The binder covers a surface of a PemK/MazF family toxin from Pannonibacter where a leucine-rich helix runs beside strands and loops, mixing nonpolar patches with charged side chains.

Target sequence: MAIKYPVKIKAAPKVGSLYWCSLHPEEHIHIPEFWKKRPVVIISRKNTLHGKVMILPITTDQDNENYENSIELSQGASDKINGKRCWVVCDHVMTVATSRLDFIHAKLPRLETAELAPILELMHSLLAGWC

Starting 73-residue minibinder: SDILMEYIESSYDDLAAGDLDDDMFALVARFARNAAEIYEERALRRGDEEGLRRVRELKRQLARVIARRAAAQ

The binder's first helix lies across target Ser44, Arg45 and Met54, while its second follows the target helix from Thr113 to His124. All structures are computed, and every verdict rests on a predicted interface rather than a measured affinity. Each variant derives from the parent sequence, the best design so far.

## Variant 1

The binder bearing Ser10 to Asn and Phe31 to Tyr outperforms the starting sequence in the prediction. Asn10 hydrogen-bonds to target Ser44, as serine did through a backbone contact, and also reaches target Arg45. Tyr31 keeps the ring packing against target Leu120, Glu121 and His124, adding a hydroxyl that may suit this partly polar patch. Some polar contacts disappear elsewhere, and neither mutation can be credited alone. Both carry forward.

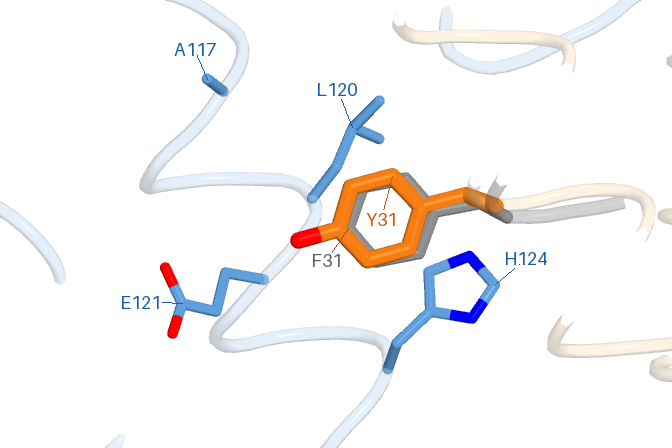
Phe31 to Tyr, with the old side chain gray, the new one orange, and target Leu120, Glu121 and His124 blue. These views use one predicted model apiece and draw its polar contacts as dashes; the text goes by what most predictions agree on, which may be fewer bonds.

## Variant 2

According to the prediction, the Ile3 to Leu and Tyr7 to Phe variant binds far worse than the parent sequence. Leu3 loses target Val93. Without the hydroxyl, Phe7 cannot hydrogen-bond to target His124, and it also leaves target Ile43 and Ser44. Either loss could loosen the first helix, and neither mutation is kept.

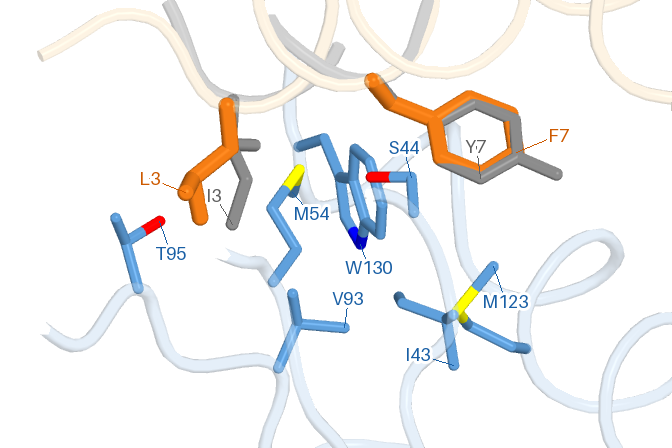
Tyr7 to Phe and Ile3 to Leu beside target Ile43, Ser44, Met54 and Val93.

## Variant 3

Predicted binding after Ile3 to Leu and Ile38 to Ser is about on par with that of the parent sequence, which stays. Leu3 retains target Val93 and Trp130 but loses target Met54. Ser38 grazes target His124 and Ala128, where isoleucine had no lasting contact. Leucine's tolerance here points toward Phe7 as the previous variant's problem.

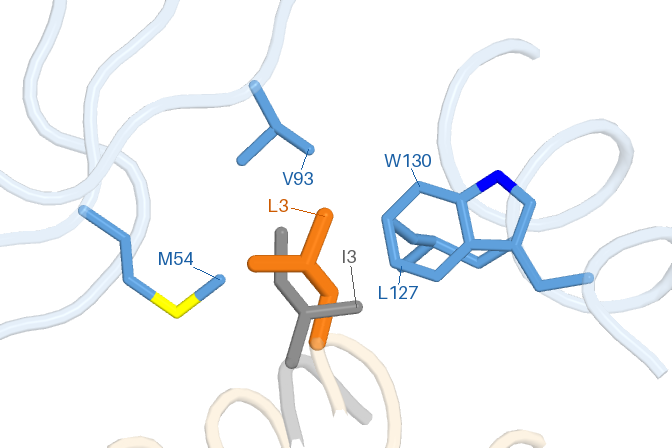
Ile3 to Leu beside target Met54, Val93 and Trp130.

## Variant 4

Once Asn34 to Lys and Ile38 to Ser are made, the binder is expected to grip more tightly than the parent sequence. Asn34 only brushed target His124; Lys34 packs against it, makes a backbone hydrogen bond with it and forms a salt bridge to target Glu121. Ser38 remains peripheral, so the charge pair is the likelier cause. Both mutations carry forward.

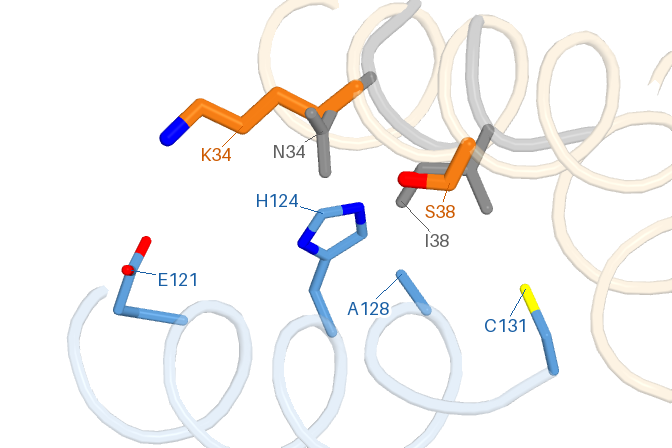
Asn34 to Lys and Ile38 to Ser near target Glu121, His124 and Ala128.

## Variant 5

Against the parent sequence, the Ala17 to Leu and Lys34 to Leu variant loses heavily on predicted affinity. No reliable bound arrangement emerges. Leu34 cannot pair with target Glu121, and Leu17 may crowd target Asn47, where alanine rested.

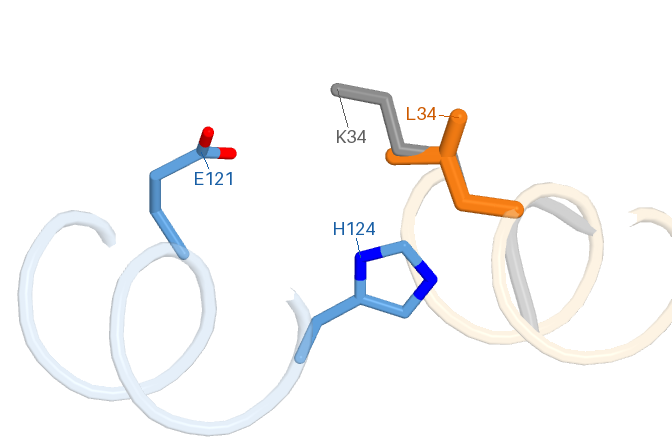
Lys34 to Leu, overlaid on the parent pose, with target Glu121 and His124.

## Variant 6

The binder bearing Glu9 to Met and Leu20 to Phe underperforms the parent sequence in the model. Binder position 9 has no stable contact either way. In the binder's loop, Phe20 trades a glancing touch on target Arg110 for packing against target Val15. Binder Asp13 loses its salt bridge to target Lys46, which may outweigh that packing.

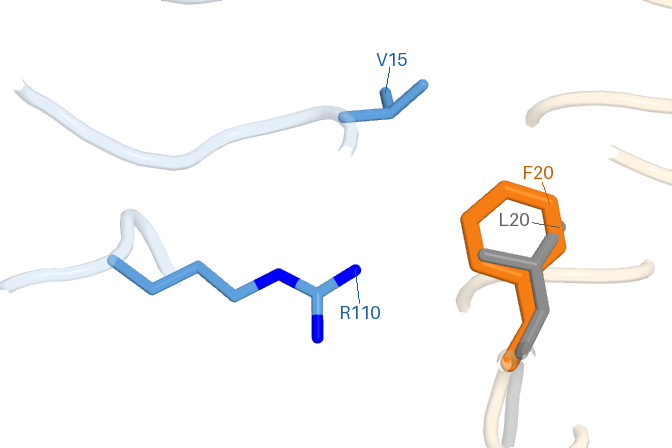
Leu20 to Phe with target Val15 and Arg110.

## Variant 7

According to the prediction, the Ile3 to Met and Met24 to Ala variant binds far worse than the parent sequence, and its placement is uncertain. Ile3 sat against target Val93 and Leu127, and Met24 against target Leu116. A more flexible side chain at one site and a truncated one at the other plausibly weaken both helices' nonpolar footing.

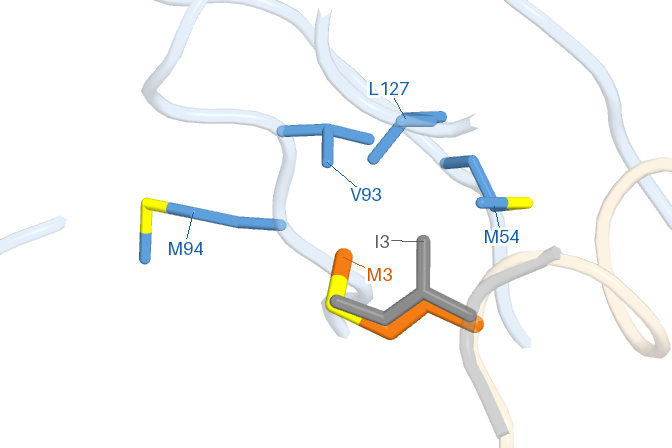
Ile3 to Met, overlaid on the parent pose, with target Val93 and Leu127.

## Variant 8

Computed binding after Tyr31 to Lys and Ala35 to Ile is far worse than that of the parent sequence, with no dependable pose. Lysine removes the ring that covered target Leu120 and His124 and the hydroxyl that bonded to target Glu121. Isoleucine adds bulk where Ala35 made a backbone hydrogen bond with target His124. Either could disrupt the fit.

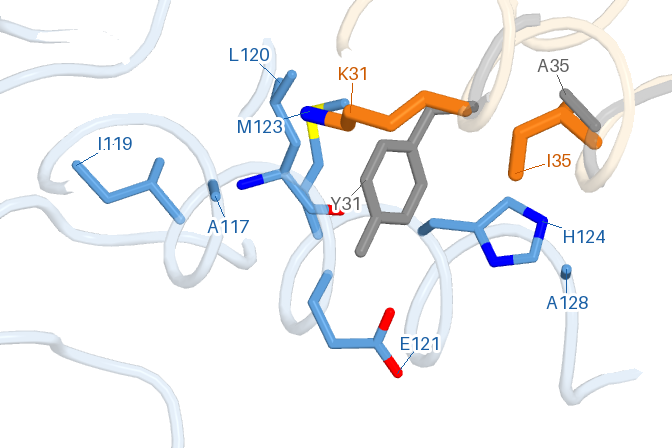
Tyr31 to Lys and Ala35 to Ile, overlaid on the parent pose, with target Leu120, Glu121 and His124.

## Variant 9

Once Asp23 to Ser and Tyr31 to Arg are made, the binder is expected to grip far more loosely than the parent sequence. The model cannot place it convincingly. Serine shortens the side chain that met target Thr113, and arginine, despite target Glu121 nearby, may be a poor substitute for ring packing.

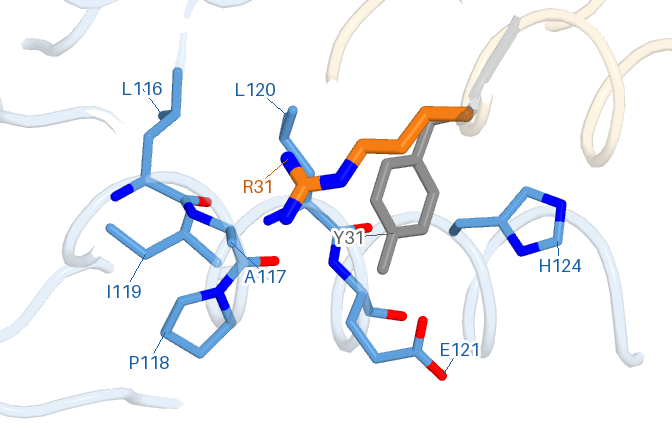
Tyr31 to Arg, overlaid on the parent pose, with target Leu120, Glu121 and His124.

## Variant 10

Against the parent sequence, the Tyr31 to His and Arg46 to Ser variant loses on predicted affinity. His31 still rests on target Leu120 and Glu121 but lacks the hydrogen bond and the contact with target His124. Ser46 drops a faint contact with target Cys131. The smaller ring seems to preserve only part of tyrosine's role.

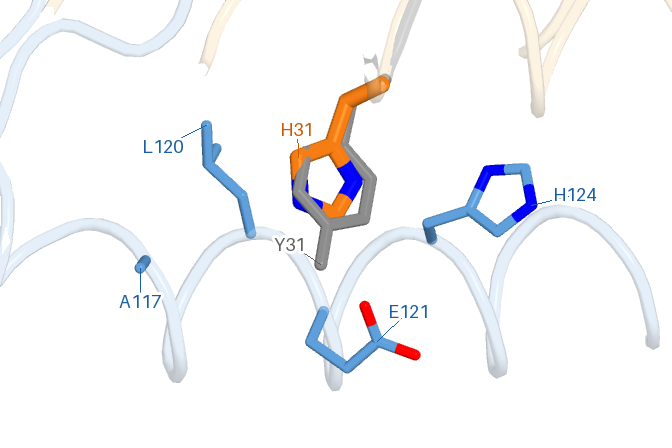
Tyr31 to His beside target Leu120, Glu121 and His124.

## Variant 11

The binder bearing Ile3 to Leu and Gln61 to Leu outperforms the parent sequence in the prediction. Leu3 meets target Val93 and Leu127 just as isoleucine did, and position 61, in the binder's third helix, has no consistent target contact before or after. The contacts do not explain the gain, and earlier Leu3 variants showed none. Both mutations carry forward.

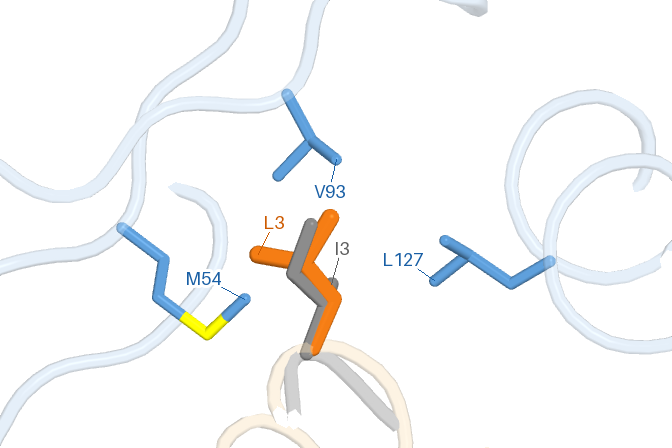
Ile3 to Leu beside target Met54, Val93 and Leu127.

## Variant 12

According to the prediction, the variant with binder Ala35 to Ile and Arg45 to Lys binds far worse than the parent sequence. Ile35 presses on target His124, which alanine only skimmed, while Lys45 loses arginine's hydrogen bond to the backbone of target Cys131. Binder Leu3 also leaves target Leu127. Added bulk, shorter reach or both may be responsible.

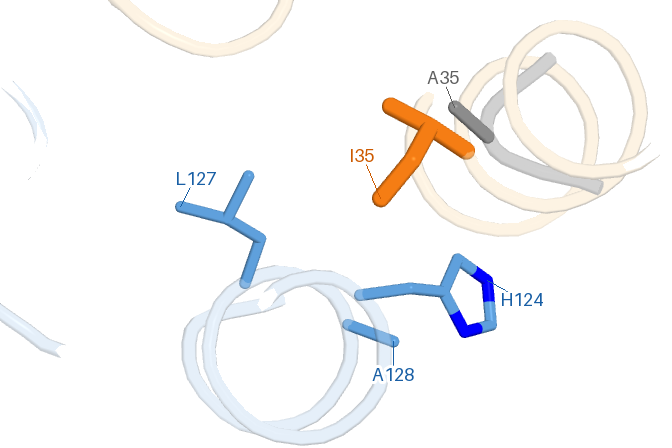
Ala35 to Ile beside target His124, Leu127 and Ala128.

## Variant 13

Modelled binding after Leu3 to Phe and Ala17 to Pro is far worse than that of the parent sequence, leaving the pose unresolved. Phenylalanine may be too large for leucine's place by target Val93 and Leu127. Proline, lacking a backbone amide hydrogen, may distort the first helix where alanine met target Asn47.

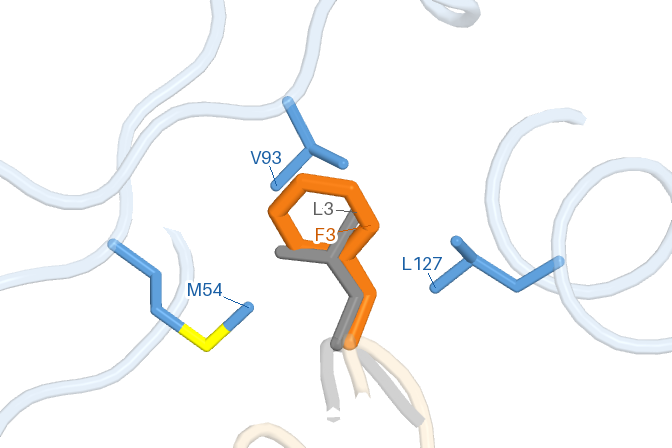
Leu3 to Phe, overlaid on the parent pose, with target Met54, Val93 and Leu127.

## Variant 14

Once Leu3 to His and Tyr31 to Asp are made, the binder is expected to hold far more loosely than the parent sequence. No trustworthy complex results. Histidine brings polarity to target Val93 and Leu127, while aspartate removes the ring and probably repels target Glu121.

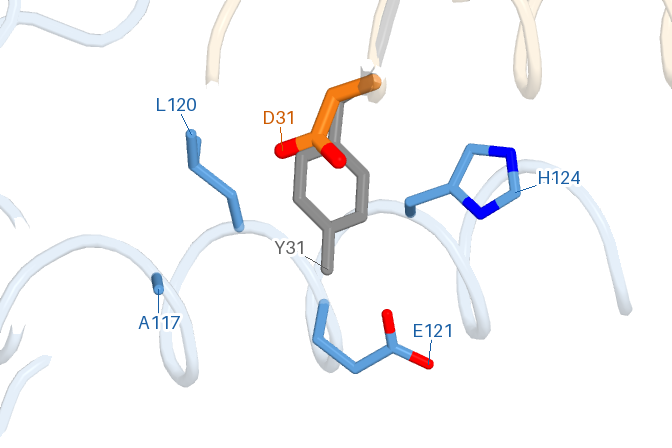
Tyr31 to Asp, overlaid on the parent pose, with target Leu120, Glu121 and His124.

## Variant 15

Against the parent sequence, the Ser11 to Arg and Tyr31 to Met variant loses badly on predicted affinity and has no clear docking position. Ser11 lightly touched target Ser44, so arginine may crowd that spot or repel target Arg45. Met31 is nonpolar but supplies neither tyrosine's flat face nor its hydroxyl.

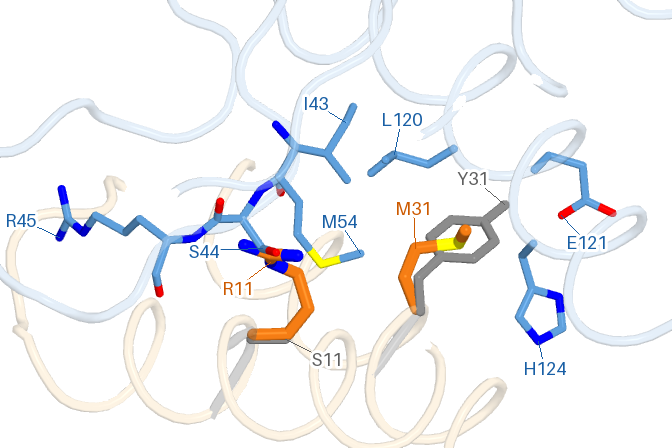
Tyr31 to Met and Ser11 to Arg, overlaid on the parent pose, with target Ser44, Arg45, Leu120 and Glu121.

## Variant 16

The binder bearing Ala35 to Ile and Arg46 to Lys falls far below the parent sequence in the prediction. Ile35 turns a light touch on target His124 into packing against target His124 and Leu127, while Lys46 loses only a marginal contact with target Cys131. Every Ile35 variant fares much worse, suggesting that the helices need a small residue here, although the mutation is never tested alone.

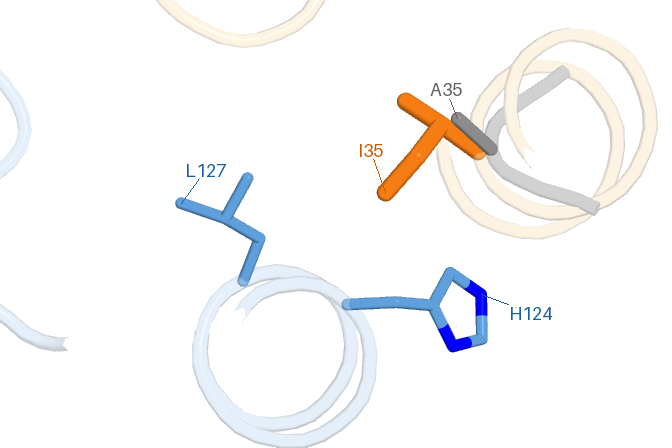
Ala35 to Ile beside target His124 and Leu127.

## What this target wants

The best design is variant 11, predicted to bind far better than the start. It carries Ile3 to Leu, Ser10 to Asn, Phe31 to Tyr, Asn34 to Lys, Ile38 to Ser and Gln61 to Leu.

Final sequence: SDLLMEYIENSYDDLAAGDLDDDMFALVARYARKAAESYEERALRRGDEEGLRRVRELKRLLARVIARRAAAQ

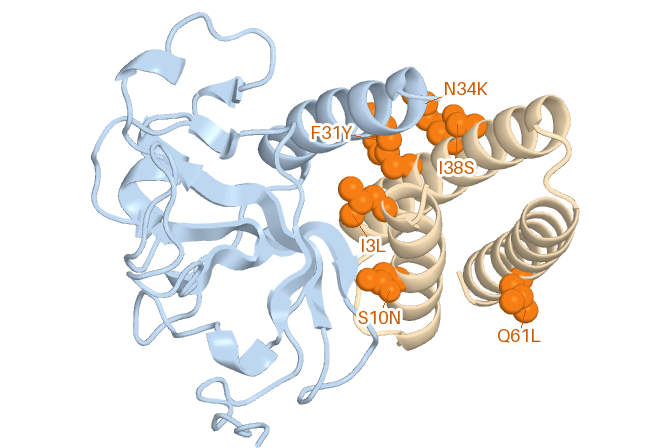
The final complex, with the target pale blue, the binder pale orange and side chains that differ from the start as orange spheres.

Because mutations come in pairs, individual preferences are inferences. On the binder's first helix, the predictions favor leucine or isoleucine at position 3 against target Val93 and Leu127, tyrosine at 7 against target Ile43, Met54 and Met123, and asparagine at 10 beside target Ser44. Binder Asp14 and Asp19, never varied, pair with target Arg45.

On the second helix, they favor Tyr31 and Lys34, which cover target His124 and engage target Glu121 by hydrogen bond and salt bridge, respectively. Nonpolar Met24 and Leu27 cover target Leu116, and binder Arg45 reaches the backbone of target Cys131. The predictions disfavor variants that replace Tyr7 or Tyr31, remove the charge at binder position 34, enlarge Ala17 or Ala35, or put a ring at position 3.